The binder covers an exposed strand edge on its target, a DUF3710 domain-containing protein from Frankiaceae, along with the loops around that edge. It is a 74-residue minibinder.

Target sequence: MAFGRRRRQEADEAAFHDDELESGEHFTGEPEGPYDVTKAPRDDVQRLDVGALRVPALEGVQIQFQVEEATGRPMSVVIADGQSAMELAVFAAPKTRGLWEDVRAEIVEQLESTGGAPRTVDGRYGRELELALPTPVPGQLVPGRMIGVDGPRWFVRAVMTGPGAMDPREAPLLEETLRRLIVVRGDEAMPVRDPLPLKLPKEVTDHVEGGEGADPAGTGTESTSGRPQMPVPGARIAELR

Starting binder: MEKKIVTFKIPLGSSKSSKAFKKAYKKFLELKKKHKLLEFSEFFINLNFDGTFDFFILGMVLATEEEEKEIKSL

Predicted complex (target, then binder):
């Protein structure tokens, strides 16, 4: 007779405790990022403006853009330290709640339904996933670590491969990049889970001096400075859309 | 006859200018159409600290030794 009522009351009390814990703490000026642009600290970190993200330009990392074949536009940013890679993607999220918990559960369910065995673990950013990531070679998988961070109207997904996926101490510069990342959501209405727009930095112009260009890096498949490890993460995660 | 997993990077040039992006991107599309071994490859832009761009193709494919040589010659 009053089953729904009783359950509603218990949910309200649980929600009250959750409200206390989650109210603003994940979205406010934390000592570490990713930060919302409105809450970012005033620090001396140089960052590249790539649209929805301001990416720390740390010495010893390479900043790469994965370009969507159909449009020729950047779809994600890859930060590489020569051994590990971290793919950053950022998405629109609701005003009233984060996305990571639901996205994480969906990914776990999908992987388990196909014989995978992802592990939910505790990390610096809360619940993280240890998982096997697909490669462009069918049936080939590599270990990865997926981190989700919720902010006001945005959700950042970081996917790490290489030694840093196994042990964060192996990729200190990639960890620092994530801790100092700034997200620029803007005010535009966007469908939930749509990717936020990324752009190439405007700081580079046609008249940049030093005309020798970068070494073409004919140094082999592994040896380029900051080259991300293959495979490209996130092919199976495209269901976030 | 034996196939192995081959990872590859194909440089498409380096530039001080974002205008070179269109040329490198067109070359990527042409190579991808022309070579089945590049079907699942992707186009990347590396931003150097001096503000120049590197353009390249990254890919991974199951390939014979002869196919690997073909890719490396691109």
């Amino acid at each position: 007779m009053a089953f729904g009522r009783r359950r509603r009351q218990e949910a309200d009390e649980a929600a009250f405790h959750d409200d206390e814990l989650e109210s603003g703490e994940h979205f406010t000026g934390e000592p570490e990022g990713p930060y919302d642009v409105t809450k970012a600290p005033r620090d001396d970190v140089q960052r590249l403006d790539v649209g929805a993200l301001r990416v720390p330009a740390l010495e010893g990392v390479q900043i790469q853009f994965q370009v969507e074949e159909a449009t020729g536009r950047p779809m994600s940013v890859v930060i590489a330290d020569g051994q590990s890679a971290m793919e950053l993607a950022v998405f629109a999220a609701p005003k009233t709640r984060g996305l990571w918990e639901d996205v994480r559960a969906e990914i776990v369910e999908q992987l388990e339904s196909t014989g995978g065995a992802p592990r939910t673990v505790d990390g610096r950013y809360g619940r993280e996933l240890e998982l096997a990531l697909p490669t462009p070679v069918p049936g080939q998988l590599v270990p990865g670590r997926m981190i989700g961070v919720d902010g006001p109207r945005w959700f950042v997904r970081a996917v790490m491969t290489g030694p840093g996926a196994m042990d964060p101490r192996e990729a200190p510069l990639l960890e620092e990049t994530l801790r100092r990342l700034i997200v620029v959501r803007g005010d535009e209405a966007m469908p939930v889970r749509d990717p936020l727009p990324l752009k190439l930095p405007k700081e580079v112009t046609d008249h940049v001096e030093g005309g020798e260009g970068a070494d073409p890096a004919g140094t082999g498949t592994e040896s380029t400075s900051g080259r991300p490890q293959m495979p490209v993460p996130g092919a199976r995660i495209a269901e976030l859309r | 006859m034996e196939k192995k997993i081959v990872t590859f990077k194909i440089p498409l040039g380096s530039s001080k200018s974002s205008k070179a992006f269109k040329k490198a991107y067109k070359k990527f599309l042409e190579l991808k159409k022309k070579h089945k071994l590049l079907e699942f490859s992707e186009f990347f832009i590396n931003l150097n600290f001096d503000g120049t761009f590197d353009f390249f193709i990254l890919g991974m494919v199951l390939a014979t030794e002869e196919e690997e040589k073909e890719i490396k010659s691109l």

Nothing here has been assayed: the structures and all effects on binding are a model's predictions.

At the outset, the binder's second strand pairs with target I63, F65 and V67, while its first helix lies beside target E69 and G72. Mutations are always in the binder, and each trial is compared with the reference, the best design up to that point.

## Trial 1: S18H/F43W

Would S18H/F43W, in the first helix and second strand, likely compromise the binder's hold on the target?

Result: Yes, likely compromising it severely. No reliable complex emerges. F43 pairs backbones with target V67 and leans against it, while S18 only grazes target D206. Both replacements are larger and may crowd the interface, but their effects cannot be separated.

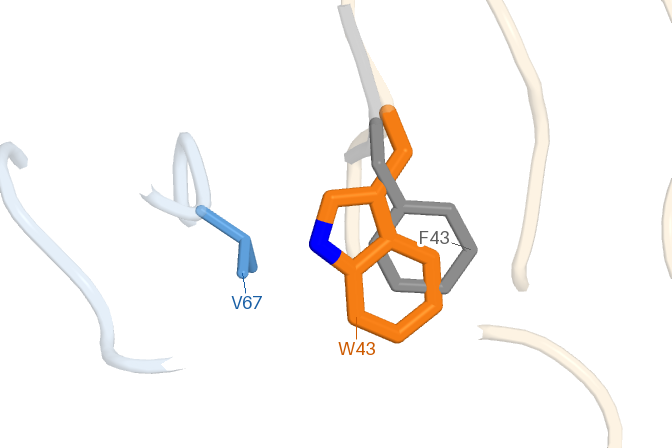
F43W overlaid on the reference pose near target V67, with the old side chain gray, the new one orange and target residues blue. Each close-up shows one of several predicted models, with close polar atoms joined by dashes; the text follows the consensus of the predictions, so the two can differ.

## Trial 2: S14G/I45D

Should S14G/I45D, in the first and second strands, be considered a downgrade?

Result: Yes, a large predicted downgrade. The model cannot place this binder with confidence. I45 sits among target F65, V67 and L200, where burying an aspartate's charge would be costly. S14 has no lasting target contact, though glycine could loosen its strand.

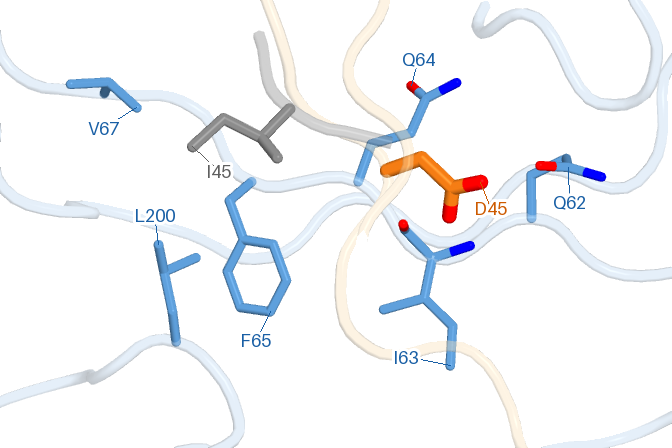
I45D overlaid on the reference pose near target F65, V67 and L200.

## Trial 3: F49H/F53E

Hypothetically, would F49H/F53E, in a loop and the third strand, make binding worse or better?

Result: Much worse, by prediction. H49 keeps phenylalanine's contact with target E59 but loses L58. E53 still touches target V204 and adds hydrogen bonds to T205, yet brings a negative charge near D206. The binder moves, and Y25 loses its bond to target E69. Repulsion and lost hydrophobic contact may outweigh the new bonds.

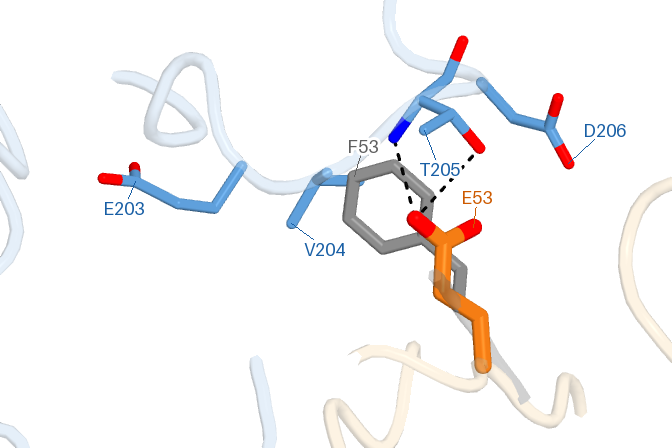
F53E beside target V204, T205 and D206.

## Trial 4: K16I/Y25L

True or false: with K16I/Y25L, in a loop and the first helix, the binder no longer binds as well as the reference.

Result: False; it is predicted to bind about as well. L25 gives up tyrosine's hydrogen bond to the target E69 backbone and its packing against V67 and G72. However, I16 reaches target V208, and binder F21 and L29 meet target G72 and E69, perhaps compensating. The reference stays.

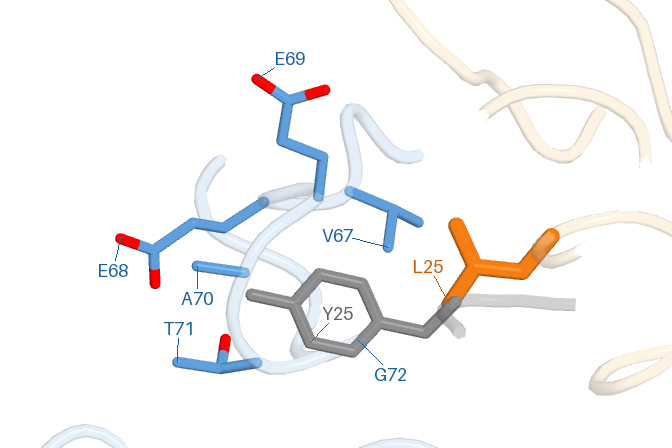
Y25L beside target V67, E69 and G72.

## Trial 5: F28H/V61I

Is F28H/V61I, in the first helix and third strand, predicted to be the better binder?

Result: No, predicted worse. Before and after, these positions merely brush target E69 and V137 respectively. The binder shifts and I45 loses its side-chain contact with target F65, so the harm may be indirect.

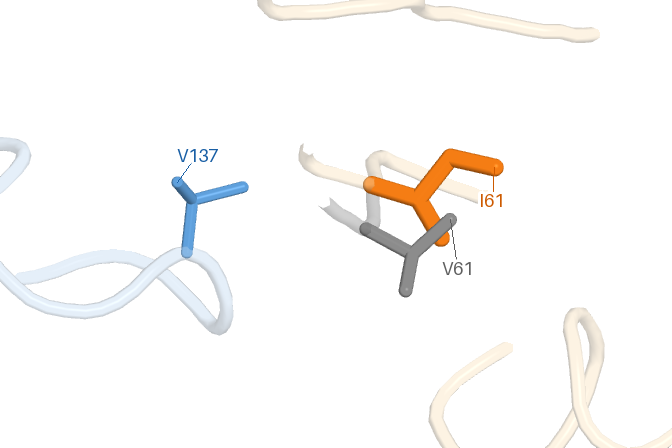
V61I beside target V137.

## Trial 6: M60I

Were the binder to carry M60I in its third strand, how would it fare?

Result: Likely far worse than the reference. M60 lies along target T135, P136 and V137. In the repositioned complex, I60 keeps only P136 of these and picks up I237. Isoleucine branches close to the backbone, which may fit poorly against this loop.

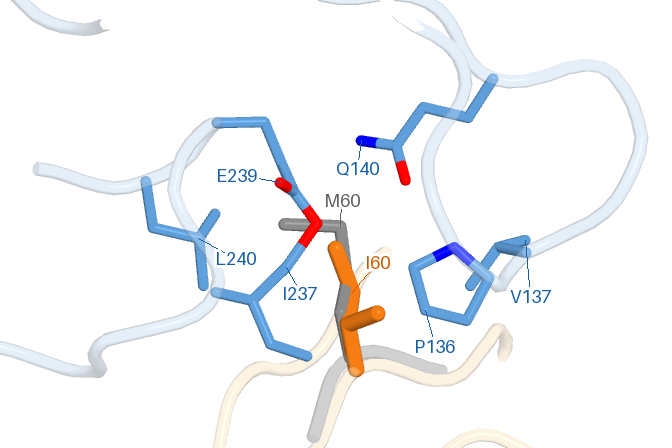
M60I near target P136, V137 and I237, with the old binder overlaid on the new pose.

## Trial 7: N46Q

Would N46Q, in the second strand, likely compromise the binder's hold?

Result: Unlikely; the hold would probably tighten. N46 only rests against target Q64, whereas Q46 hydrogen-bonds to it and also touches Q62. One extra methylene seems to bring the amide within reach. Although the binder shifts and I45 loses its side-chain contact with target F65, this variant becomes the reference.

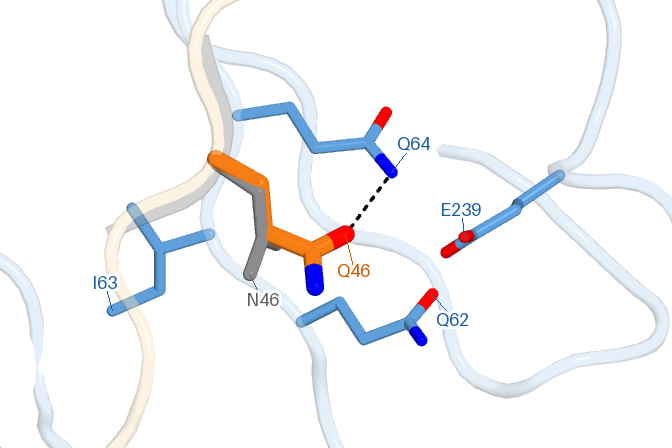
N46Q near target Q62 and Q64, with the old binder overlaid on the new pose.

## Trial 8: S18P

Should S18P, in the first helix, be considered a downgrade?

Result: Yes, a steep predicted downgrade. S18 skims target L200 and K202; P18 settles against V204, while binder F53 trades target P201 for E203. Proline lacks a backbone NH and may distort the helix.

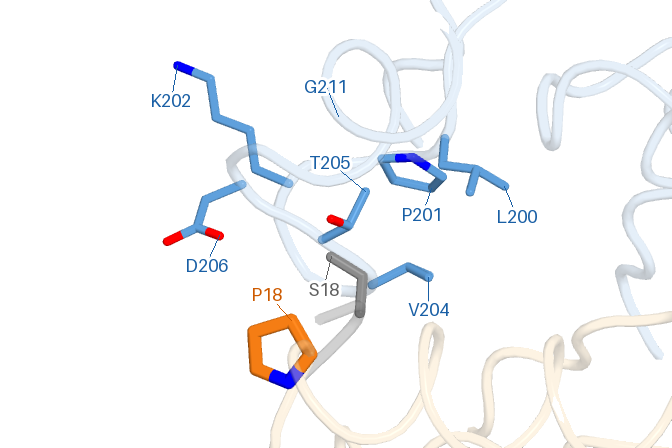
S18P near target L200, K202 and V204.

## Trial 9: K32L/Q46S

Hypothetically, would K32L/Q46S, in the first helix and second strand, make binding worse or better?

Result: Far worse, in the model. It finds no convincing complex. Leucine cannot replace K32's salt bridge with target E69, and serine is probably too short for Q46's bond to target Q64. Either loss, or both, could be responsible.

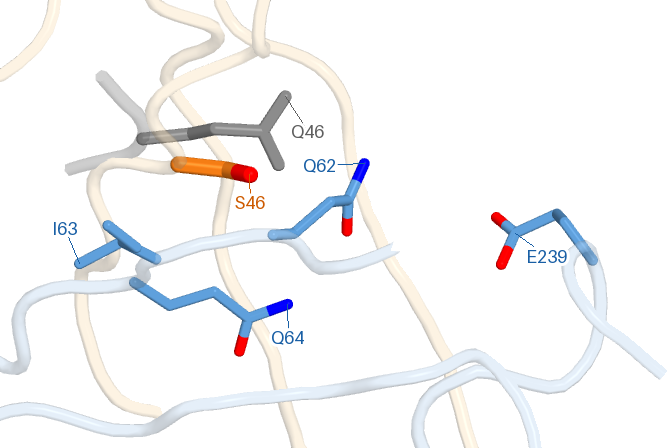
Q46S beside target Q62 and Q64.

## Trial 10: I5F

True or false: with I5F, in the first strand, the binder no longer binds as well as the reference.

Result: True; it is predicted to bind much less well. I5 touches target Q140, whereas F5 meets P138. The binder moves, and F53 leaves target P201. The ring may be too bulky for the earlier arrangement.

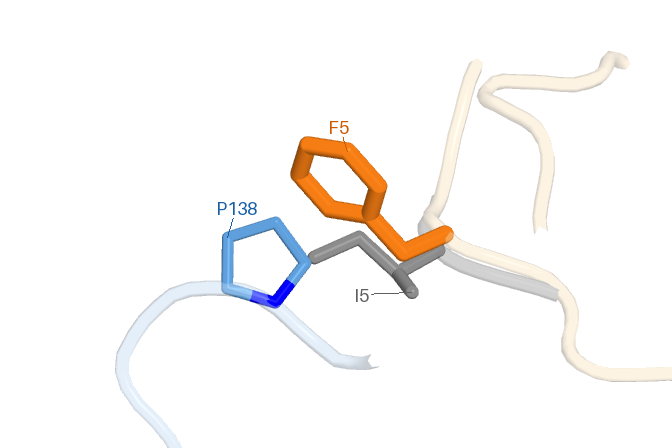
I5F near target P138, with the old binder overlaid on the new pose.

## Trial 11: D50G

Is D50G, in the loop after the second strand, predicted to be the better binder?

Result: No, predicted worse. Neither residue keeps a consistent hold on the target, so the contacts offer no explanation. Glycine might leave the loop too flexible.

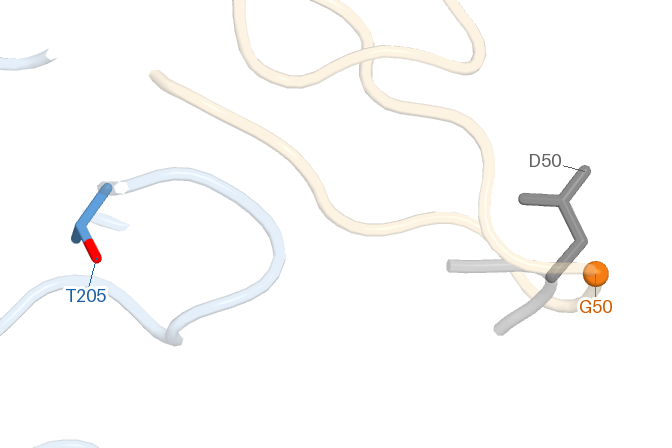
D50G with target T205.

## Trial 12: K22F

Were the binder to carry K22F in its first helix, how would it fare?

Result: Likely worse than the reference. K22 has no persistent partner, while F22 lies against target E212, a charged and probably unrewarding neighbour for a hydrophobic ring. Binder F53 again swaps target P201 for E203.

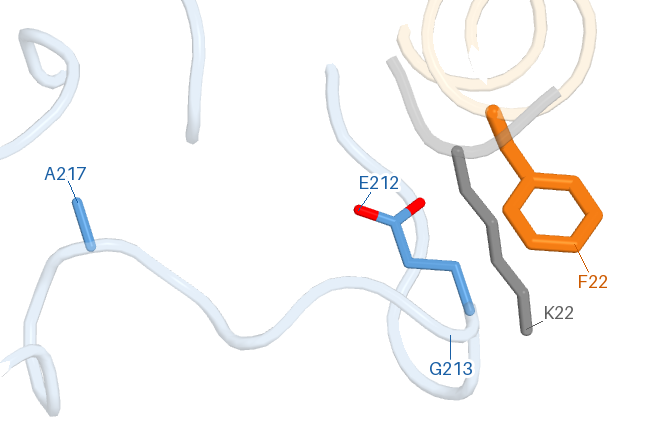
K22F near target E212, G213 and A217.

## Trial 13: E42L/D50A

Would E42L/D50A, in the second strand and the following loop, likely compromise the binder's hold?

Result: Yes, likely compromising it badly. No dependable binding arrangement appears. Leucine removes E42's salt bridge with target R236 in the reference. D50 has no regular target contact, but replacing it alone has already hurt the prediction, so both mutations may contribute.

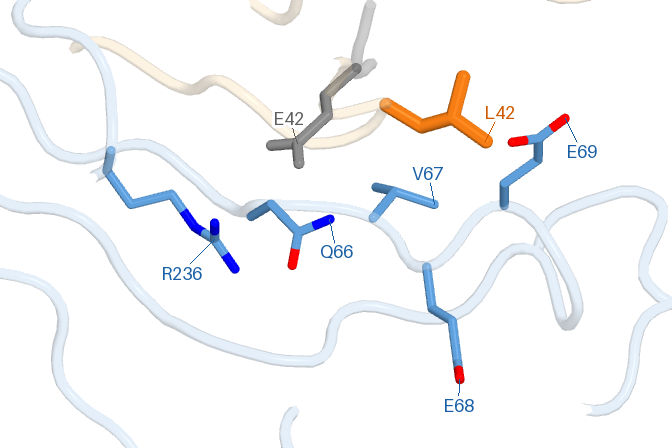
E42L overlaid on the reference pose near target Q66 and R236.

## Trial 14: I5T/I45V

Should I5T/I45V, in the first and second strands, be considered a downgrade?

Result: No, a predicted upgrade. T5 turns a simple contact with target Q140 into a hydrogen bond. V45 keeps the backbone pairing with target F65 and the contact with L200, though it no longer reaches V67. Both new residues suit strands, and neither can be credited alone. The pair joins N46Q in the reference.

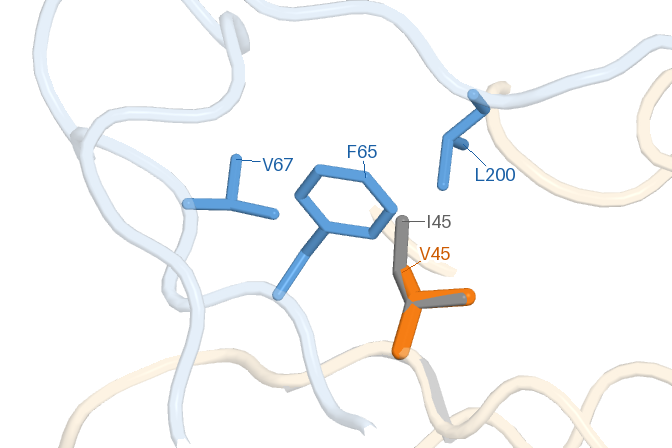
I45V near target F65, V67 and L200, with the old binder overlaid on the new pose.

## Trial 15: Y25H

Hypothetically, would Y25H, in the first helix, make binding worse or better?

Result: Worse, as modelled. Y25 now hydrogen-bonds to the backbones of target E69 and G72. H25 still touches G72 but bonds only to E69, and the binder shifts. Shorter reach may matter, although leucine here, alongside K16I, was tolerated without either bond.

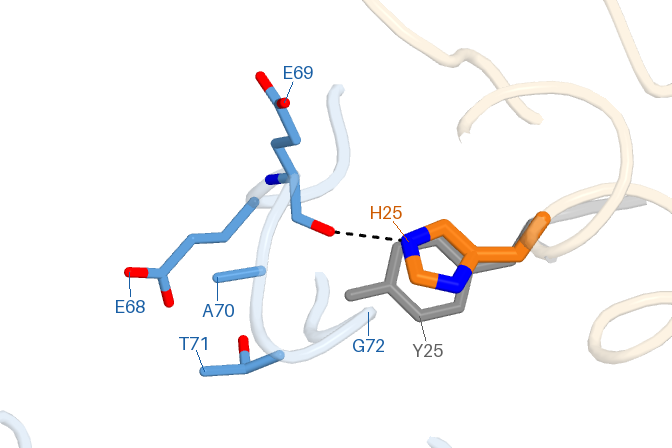
Y25H beside target E69 and G72.

## Trial 16: F21L/F43M

True or false: with F21L/F43M, in the first helix and second strand, the binder no longer binds as well as the reference.

Result: False; it is predicted to bind better. L21 preserves the contact with target L200, and M43 the pairing and packing with V67. As the binder resettles, S18 gains target L200 and Y25 gains E69 and T71, while L47 and F49 lose some contacts. Slimmer side chains may let the helix sit closer. Both mutations enter the reference.

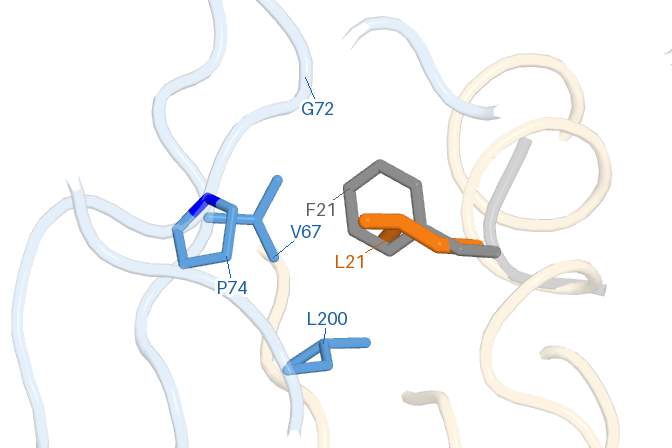
F21L near target P74 and L200, with the old binder overlaid on the new pose.

## Trial 17: M60Y

Is M60Y, in the third strand, predicted to be the better binder?

Result: No, predicted comparable. Y60 keeps target P136 but loses T135 and V137. The binder adjusts, bringing T5 to target V137, L21 to P74 and E42 into a hydrogen bond with Q66. Isoleucine lost the same contacts and fared far worse, so side-chain shape or these compensations may make the difference. The reference keeps M60.

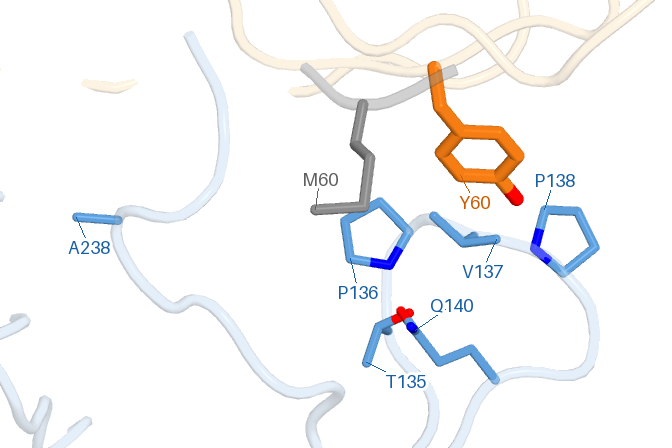
M60Y beside target T135, P136 and V137.

## Trial 18: E42W/Q46H

Were the binder to carry E42W/Q46H in its second strand, how would it fare?

Result: Likely far worse than the reference. H46 reproduces glutamine's contacts with target Q62 and Q64, including the hydrogen bond. W42 removes a negative charge near target E239 but scarcely meets Q66, and the binder moves. These contacts do not explain the decline, though tryptophan's bulk might.

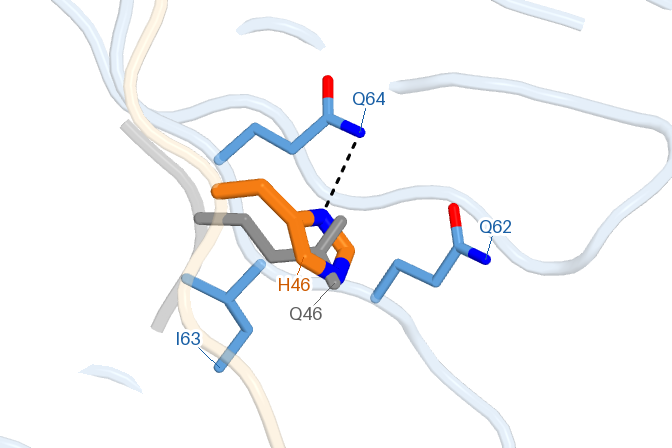
Q46H beside target Q62, I63 and Q64.

## What the target wants

The best design, from trial 16, carries I5T/F21L/F43M/I45V/N46Q. It is predicted to bind far better than the start, with a confidently modelled interface.

Final binder: MEKKTVTFKIPLGSSKSSKALKKAYKKFLELKKKHKLLEFSEMFVQLNFDGTFDFFILGMVLATEEEEKEIKSL

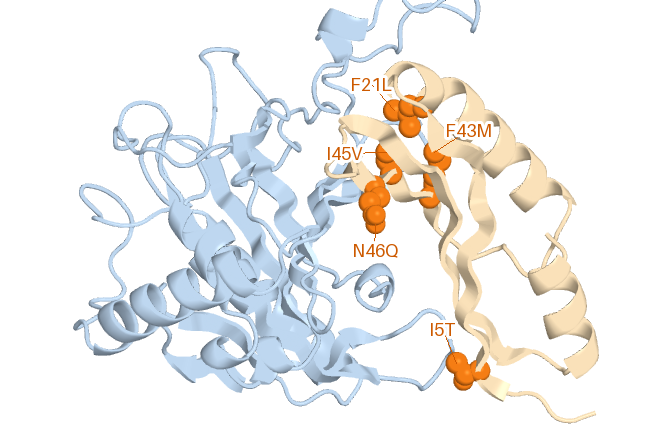
The whole final complex, with the target pale blue, the binder pale orange and side chains that differ from the start as orange spheres.

The predictions favor a strand whose positions 43, 45 and 47 pair with target V67, F65 and I63 and carry moderately sized hydrophobic side chains. Between them, F44 covers target Q66, and Q46 bonds to Q64, the one gain traced to a single mutation.

Around that strand, they favor hydrophobic L21 and F53 against target L200, with F53 also on P201, and Y25 and K32 engaging target E69 by a hydrogen bond and a salt bridge. Methionine or tyrosine suits position 60 beside target P136. Position 5 appears to prefer a compact residue, although T5's bond to target Q140 does not persist in the final model.

The predictions argue against proline at 18, phenylalanine at 5 or 22, histidine at 25, glycine at 50 and isoleucine at 60. On the less certain evidence of paired mutations, they also disfavor acidic residues at 45 or 53, tryptophan at 43, and large hydrophobic residues at 42.